# Substitutions in a minibinder against yeast Vps23

The target is vacuolar protein sorting-associated protein Vps23 from Saccharomyces cerevisiae.

Target sequence: MAHHHHHHMSANGKISVPEAVVNWLFKVIQPIYNDGRTTFHDSLALLDNFHSLRPRTRVFTHSDGTPQLLLSIYGTISTGEDGSSPHSIPVIMWVPSMYPVKPPFISINLENFDMNTISSSLPIQEYIDSNGWIALPILHCWDPAAMNLIMVVQELMSLLHEPPQDQAP

Starting binder sequence: MEIILKYLKDFSKEERKEAKKFLKSVSKETLEYIEKNPILLRQIAFAQDVEFLKEIVEEVREKIK

Here is the predicted structure of the unmutated complex.
């Protein structure tokens, strides 16, 4: 099959994922994931919307010691588009092999990051456990038919905003 | 090292040359650990470029310290 001479255009802030990354993502998802189509689509959409995130295959070790090669999506989530926000956190999101039937896992990336730098007033604090896992509400009520990776990150971002000083029921 | 290079089939000629140069700088202990671990070899087979290969190898080196 002959290649076209023009490239898929990658414009900053619009169609941002380089073709090489798209092709790589498609390639690595197929042998790992039960629903490769959904996993590819949702992962690509996430990367296209959040340019600070990068995909990598990494070995996830389950609680019983079993290693599994999975897609991880990692980077810094911040409240400001231009990076002017005082609130940002490094995260790792793991996409389970049964995604979307199973929700993603998300944690603070503790490499070179001090959890104490996260403001104690931020709503996210009540969802972070002592090991850095983030038990977001969306993950508790996961709906495979309606929810995706972008919605997980969007909820995370909503928890990085300072609450109003005077909260009335 | 030659086992790892076999898993880099999607690398260009120039990328293989750079990968070989990098791998020569890696300790024999780290290389042997990777070569004896099929899941790590599979991870390397999905390395997009030399930079990703370096990330994988450095993660392994830190883990076995």
């Amino acid at each position: 099959m002959a290649h076209h001479h023009h490239h898929h255009m990658s414009a900053n802030g619009k169609i941002s994922v380089p073709e090489a990354v798209v092709n790589w993502l498609f390639k690595v998802i197929q042998p790992i994931y039960n629903d490769g189509r959904t996993t590819f689509h949702d992962s690509l959409a996430l990367l296209d919307n959040f340019h600070s995130l990068r995909p990598r295959t990494r070995v996830f070790t389950h609680s019983d010691g079993t290693p599994q090669l999975l897609l991880s999506i990692y980077g810094t989530i911040s409240t400001g588009e231009d990076g002017s926000s005082p609130h940002s956190i490094p995260v790792i999101m793991w996409v389970p092999s049964m995604y979307p039937v199973k929700p993603p896992f998300i944690s603070i990336n503790l490499e070179n990051f001090d959890m104490n730098t996260i403001s104690s007033s931020l709503p996210i604090q009540e969802y972070i456990d002592s090991n850095g896992w983030i038990a977001l509400p969306i993950l508790h009520c996961w709906d495979p038919a309606a929810m995706n990776l972008i919605m997980v990150v969007q909820e995370l971002m909503s928890l990085l905003h300072e609450p109003p000083q005077d909260q009335a029921p | 090292m030659e086992i790892i290079l076999k898993y880099l089939k999607d690398f260009s000629k120039e990328e293989r040359k750079e990968a070989k140069k990098f791998l020569k700088s890696v300790s024999k202990e780290t290389l042997e650990y990777i070569e004896k671990n099929p899941i790590l070899l599979r991870q390397i087979a999905f390395a997009q470029d030399v930079e990703f290969l370096k990330e994988i190898v450095e993660e392994v080196r830190e883990k076995i310290k």

All structures here are computed models, and all binding outcomes are predictions drawn from them, not measurements.

## Design 1

With phenylalanine 46 to leucine and glutamate 55 to glutamine, predicted binding strengthens. The starting binder has no reliable placement, whereas this one docks. Leu46, in helix 4, lies against target Val28 and Pro31 and makes a backbone hydrogen bond with target Trp24. Gln55, in helix 5, grazes target Arg56. Neither substitution can be credited alone, and the pair becomes the incumbent.

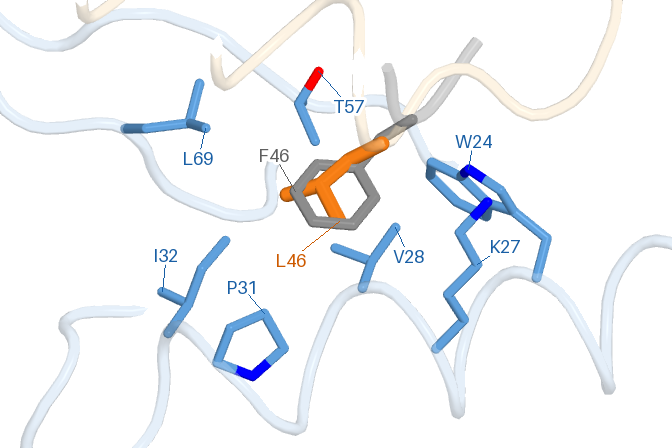
Phenylalanine 46 (gray) to leucine (orange), with target residues including Trp24, Val28 and Pro31 in blue. Only one of the repeated predictions is pictured each time, with dashes for its possible hydrogen bonds; only those that persist from model to model count as bonds in the text.

## Design 2

Glutamine 48 to tryptophan with phenylalanine 52 to aspartate is predicted to bind better than the incumbent. Both old side chains rested against target Trp24. The larger Trp48, in a loop, keeps that contact, reaches target Val21 and hydrogen-bonds to the backbone of target Pro55. Asp52, in helix 5, forms a salt bridge with target Arg56. Added nonpolar contact and charge pairing may both help, and both substitutions are kept.

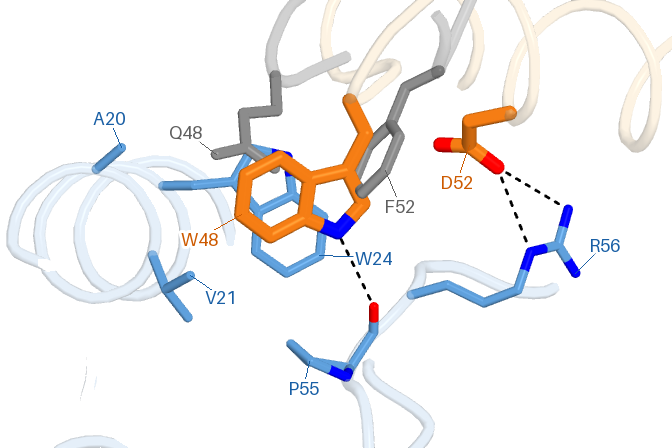
Glutamine 48 to tryptophan and phenylalanine 52 to aspartate, with target Val21, Trp24, Pro55 and Arg56.

## Design 3

Under glutamine 43 to glutamate, modeled binding is far worse. Gln43, in helix 4, hydrogen-bonds to target Thr57, including its backbone, and contacts target Leu69. Glutamate has a similar shape but lacks the amide hydrogen donor and adds a charge, which may explain why the binder no longer docks reliably. The incumbent stands.

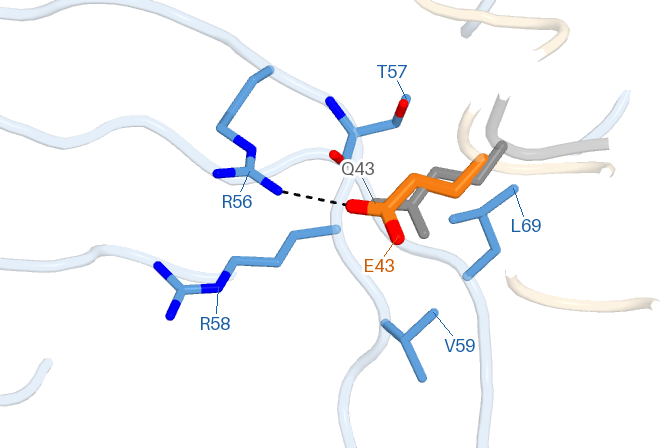
Glutamine 43 to glutamate, with target Thr57, Val59 and Leu69.

## Design 4

Tryptophan 48 to tyrosine with aspartate 52 to isoleucine is predicted to be highly detrimental. No dependable pose remains. Tyrosine may not reproduce the indole's fit against target Val21, Trp24 and Pro55, and isoleucine cannot form a salt bridge with target Arg56. Either could be responsible, and neither is kept.

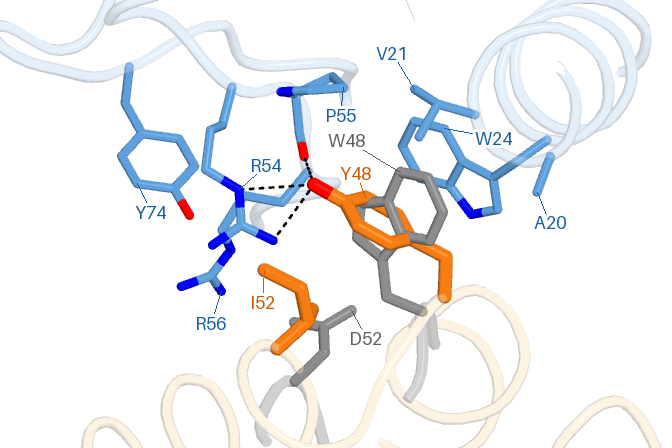
Tryptophan 48 to tyrosine and aspartate 52 to isoleucine, with target Val21, Trp24, Pro55 and Arg56.

## Design 5

For isoleucine 39 to leucine with aspartate 52 to glycine, predicted binding weakens sharply. Ile39, in helix 4, sits against target Pro67, and leucine alters its branching. Glycine removes the charge facing target Arg56 and tends to destabilize helices. The binder's placement becomes uncertain, and the pair is discarded.

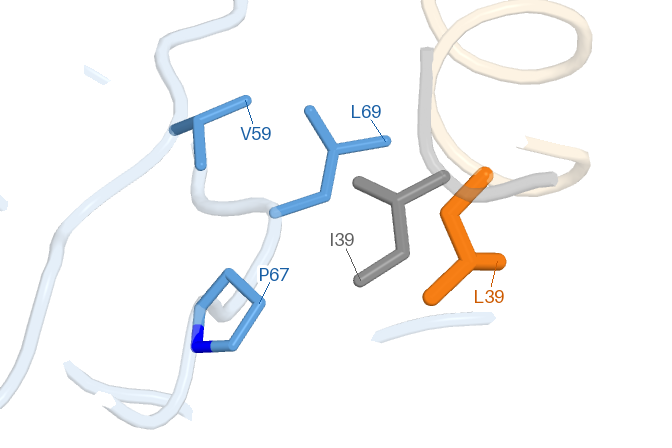
Isoleucine 39 to leucine, overlaid on the earlier pose, with target Val59, Pro67 and Leu69.

## Design 6

Against the incumbent, aspartate 52 to glutamine is predicted to bind far worse. Glutamine is polar but neutral and longer, and this substitution alone leaves no reliable pose. The salt bridge to target Arg56 therefore appears important, and its loss could also account for designs 4 and 5. Asp52 stays.

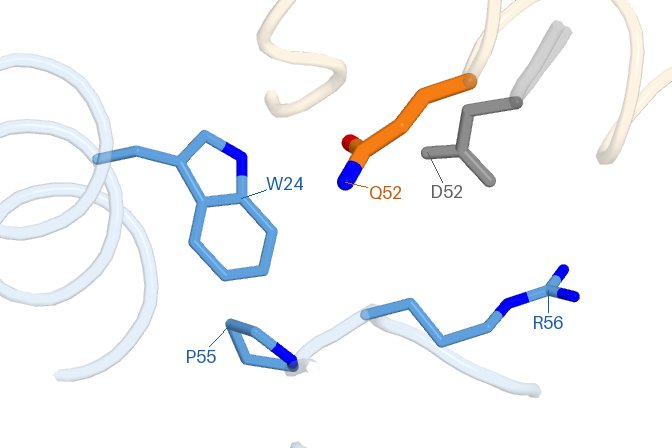
Aspartate 52 to glutamine, with target Trp24, Pro55 and Arg56.

## Design 7

Under leucine 46 to phenylalanine, modeled binding is far better. The restored ring keeps leucine's contacts with target Lys27 and Val28 and extends to Thr57 and Leu69, apparently filling the space between the target's helix and strands. The backbone hydrogen bond with target Trp24 persists. Binder Ile39 gains contact with target Val59, while Gln43 retains only its bond to the backbone of target Thr57. This becomes the incumbent, and shows that design 1 did not establish a general preference for leucine.

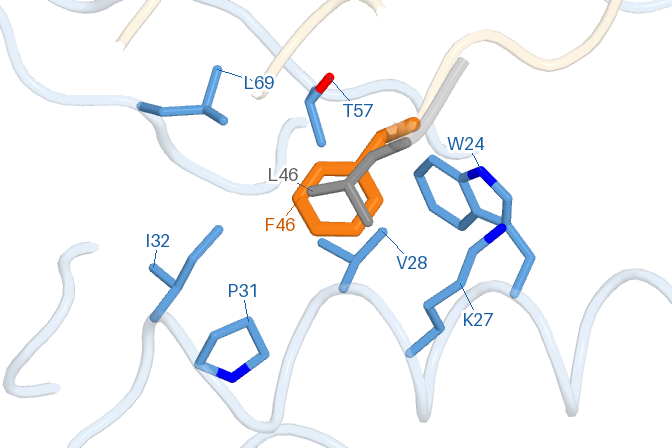
Leucine 46 to phenylalanine, with target Trp24, Lys27, Val28, Thr57 and Leu69.

## Design 8

Aspartate 10 to serine with aspartate 49 to proline is predicted to be detrimental. Both sit in loops. Ser10 gives up a salt bridge with target Lys27 and only brushes Lys27 and Trp24. Position 49 has no lasting target contact either way, but proline may constrain the backbone beside binder Trp48. The pose shifts: Trp48 loses its hydrogen bond to target Pro55, Phe46 leaves target Lys27, and Gln43 swaps its backbone partner from target Thr57 to Val59. The incumbent remains.

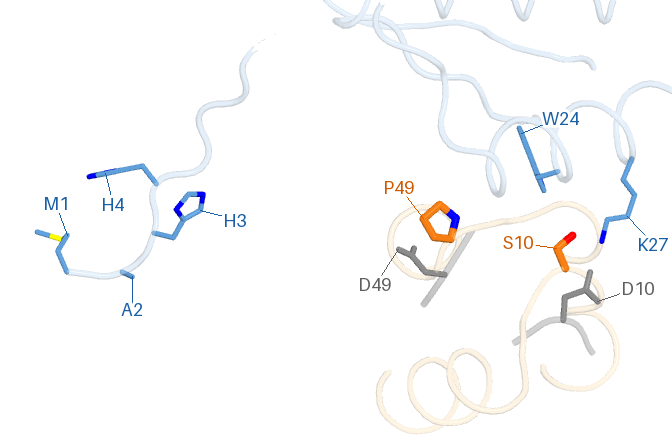
Aspartate 10 to serine and aspartate 49 to proline, with target Trp24, Lys27 and N-terminal residues.

## Design 9

For aspartate 49 to alanine with isoleucine 56 to glutamate, predicted binding falls steeply. The binder adopts a different pose, in which neither new residue steadily contacts the target. Previously, only Ile56, in helix 5, made even slight contact, with target Arg56. These contacts do not explain the loss, although an effect on the binder's own fold is possible. Both substitutions are dropped.

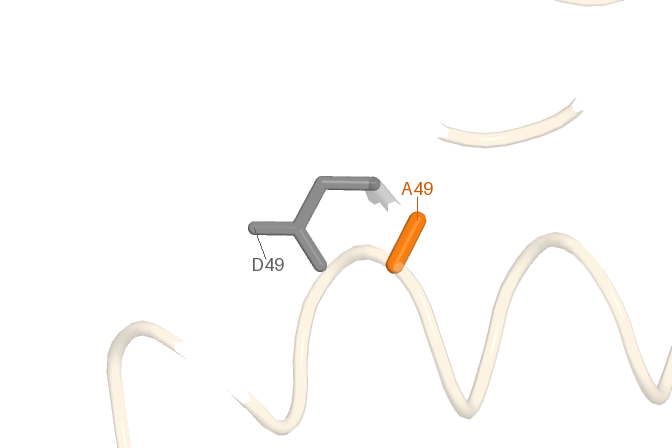
Aspartate 49 to alanine, with the old binder overlaid on the new pose and no target residue near enough to draw.

## Design 10

Arginine 42 to isoleucine with isoleucine 56 to glutamate is predicted to bind far worse than the incumbent. Arg42, in helix 4, had leaned against target Leu69, and the variant has no reliable placement. Glu56 is shared with design 9, which casts suspicion on it without isolating it. Neither substitution is retained.

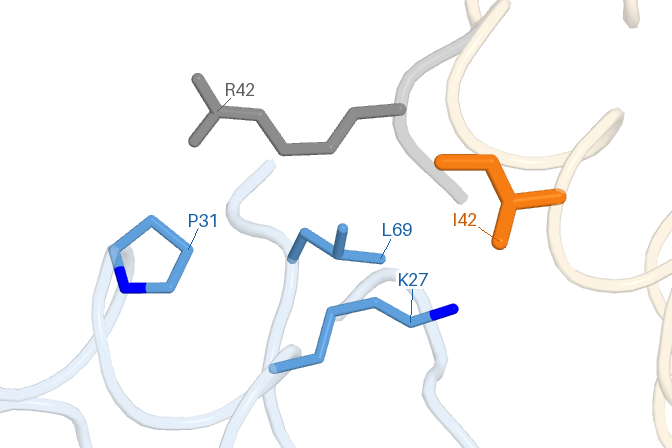
Arginine 42 to isoleucine, overlaid on the earlier pose, with target Lys27, Pro31 and Leu69.

## Design 11

Under aspartate 10 to serine with glutamate 59 to arginine, modeled binding is much worse. Glu59, in helix 5, forms salt bridges with target Arg56 and Arg58, despite lying near target Glu111. Reversing its charge probably brings repulsion from those arginines, while Ser10 forfeits the bridge to target Lys27. Docking becomes unreliable, and the incumbent stands.

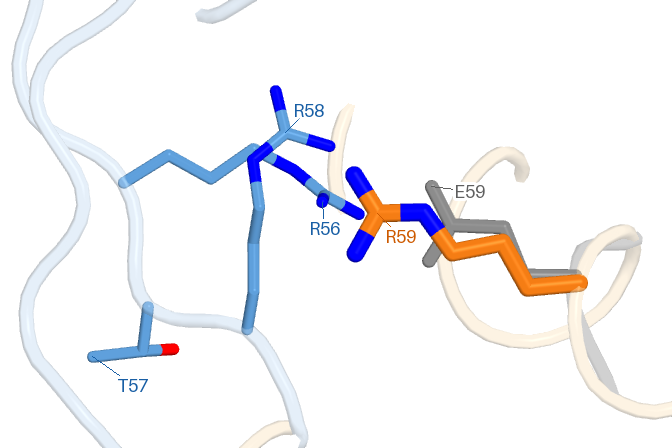
Glutamate 59 to arginine, overlaid on the earlier pose, with target Arg56, Thr57 and Arg58.

## Design 12

Tryptophan 48 to glutamine is predicted to be strongly detrimental. Alone, it leaves no dependable pose. Glutamine probably cannot replace the indole's broad contact with target Val21, Trp24 and Pro55 together with its hydrogen bond. Design 1 docks with Gln48, but there Phe52 also contacts target Trp24, so the need may depend on context. Trp48 stays.

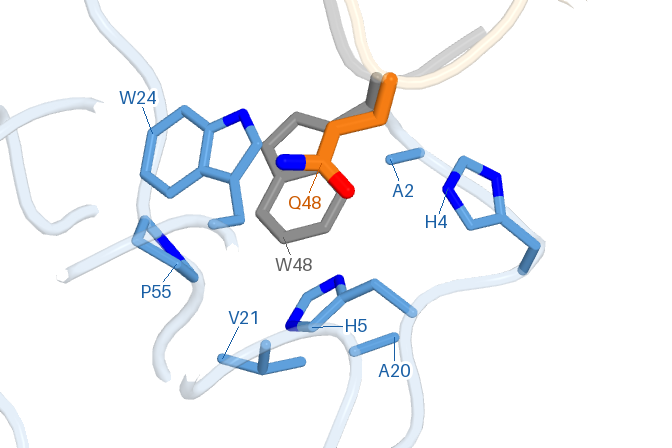
Tryptophan 48 to glutamine, overlaid on the earlier pose, with target Val21, Trp24 and Pro55.

## Design 13

For aspartate 10 to asparagine with arginine 42 to threonine, predicted binding strengthens. Asn10 trades the salt bridge with target Lys27 for a glancing contact, so that bridge appears dispensable. Thr42 contacts target Leu69, as arginine did. The contacts do not explain the gain, though removing a positive charge near a basic target surface might help. The pair becomes the incumbent.

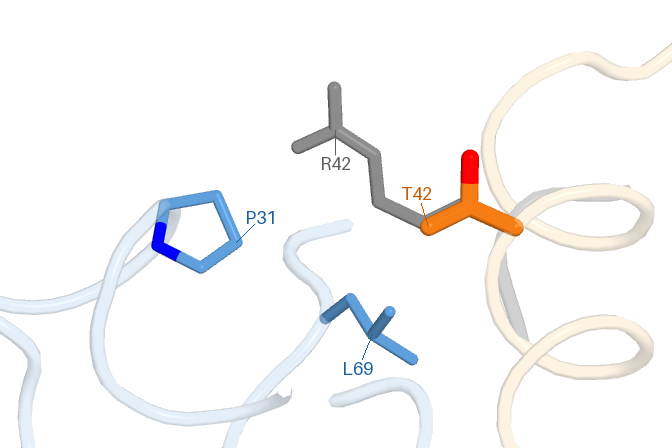
Arginine 42 to threonine, with target Pro31 and Leu69.

## Design 14

Against the incumbent, glutamine 43 to methionine with aspartate 52 to tyrosine is predicted to bind far worse. The substitutions remove the hydrogen bond to target Thr57 and the salt bridge to target Arg56, which probably help position the binder. The pose shifts, with Met43 meeting target Arg37, Phe40 and His41, and Tyr52 meeting Arg37. Binder Phe46 loses its links to target Trp24 and Thr57, and Ile39 leaves target Val59. The pair is discarded.

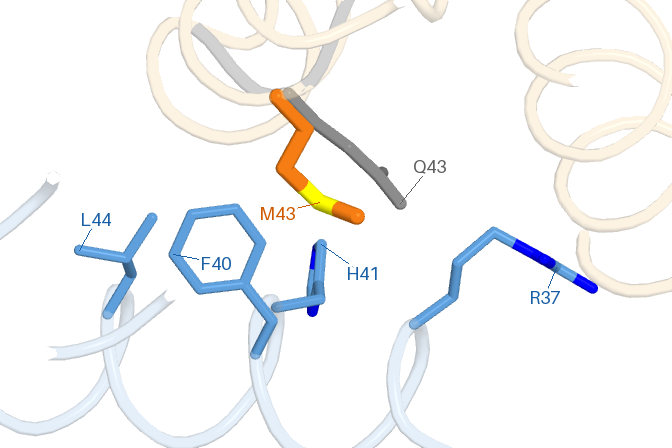
Glutamine 43 to methionine, with the old binder overlaid on the new pose, beside target Arg37, Phe40 and His41.

## Design 15

Under phenylalanine 46 to leucine with isoleucine 56 to leucine, modeled binding is far worse. No reliable pose remains. Design 7 suggests that losing the ring's reach to target Thr57 and Leu69 is costly, although Leu56, replacing a residue that only grazes target Arg56, may contribute. The incumbent holds.

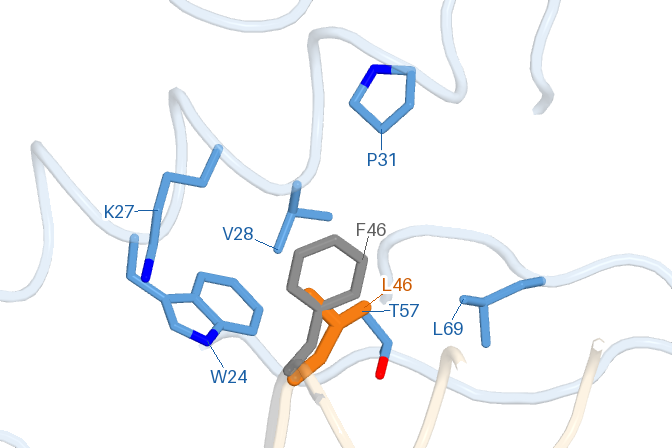
Phenylalanine 46 to leucine, overlaid on the earlier pose, with target Lys27, Val28, Thr57 and Leu69.

## Design 16

Phenylalanine 46 to glutamate with glutamate 59 to tyrosine is predicted to be highly detrimental. In a different pose, Glu46 stays beside target Trp24, Lys27 and Val28 but misses Thr57 and Leu69, and its charge probably suits this largely nonpolar site poorly. Tyr59 exchanges the salt bridge with target Arg56 for contact with Pro67, Gln68 and Leu69. Neither is kept.

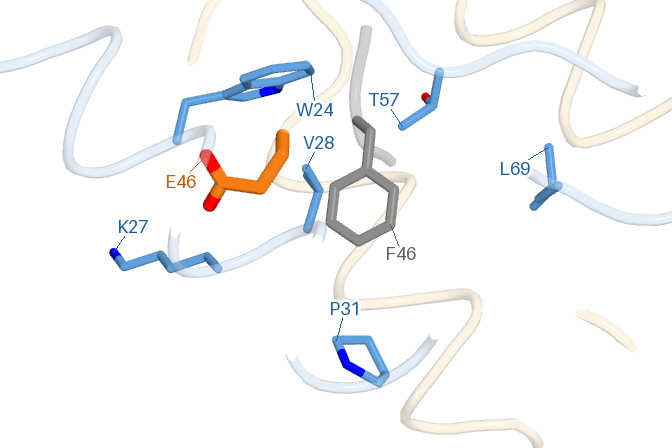
Phenylalanine 46 to glutamate, with target Trp24, Lys27, Val28, Thr57 and Leu69.

## Design 17

For glutamine 55 to methionine with glutamate 59 to methionine, predicted binding weakens sharply. Gln55 had rested against target Arg56 while Glu59 paired with its charge. Nonpolar replacements likely complement that arginine poorly, though their effects cannot be separated. The binder no longer docks reliably, and the incumbent stands.

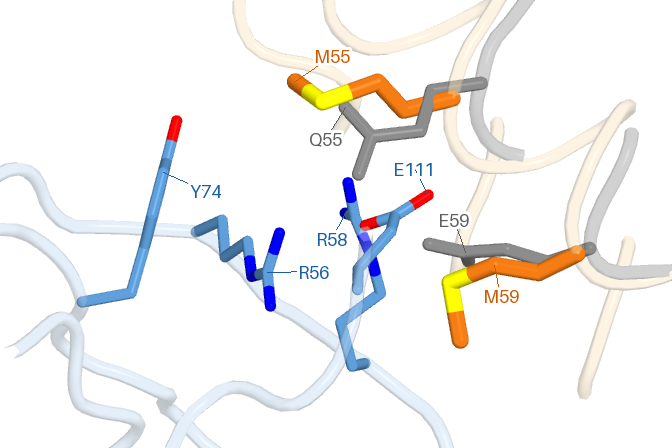
Glutamate 59 and glutamine 55 to methionine, with target Arg56, Arg58 and Glu111.

## What the predictions favor

Design 13 is the best overall, with a confidently modeled interface and far better predicted binding than the start. It carries Asn10, Thr42, Trp48, Asp52 and Gln55, with position 46 back at phenylalanine.

Final binder sequence: MEIILKYLKNFSKEERKEAKKFLKSVSKETLEYIEKNPILLTQIAFAWDVEDLKQIVEEVREKIK

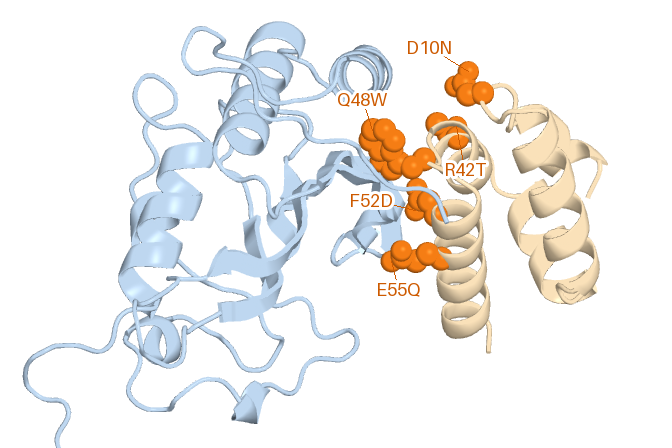
The final complex, with the target in pale blue, the binder in pale orange and side chains that differ from the start as orange spheres.

The predictions favor large aromatic side chains at two binder positions: Phe46 spanning target Lys27, Val28, Thr57 and Leu69, and Trp48 covering target Val21 and Trp24 while hydrogen-bonding to the Pro55 backbone. They also favor a neutral amide at 43 for the backbone of target Thr57, and aspartate at 52 for target Arg56. Single substitutions support each of these choices.

Evidence elsewhere comes from paired substitutions. Binder Glu59 and Gln55 complete an acidic and polar face toward target Arg56, while Ile39 contacts target Val59 and Pro67, and Thr42 contacts Leu69. A salt bridge from position 10 appears optional.

The models argue against shrinking either aromatic residue, placing an acid at 43, or removing the negative charge at 52 or 59. Positions 49 and 56 also warrant caution: they scarcely meet the target, yet every design that alters them has weaker predicted binding.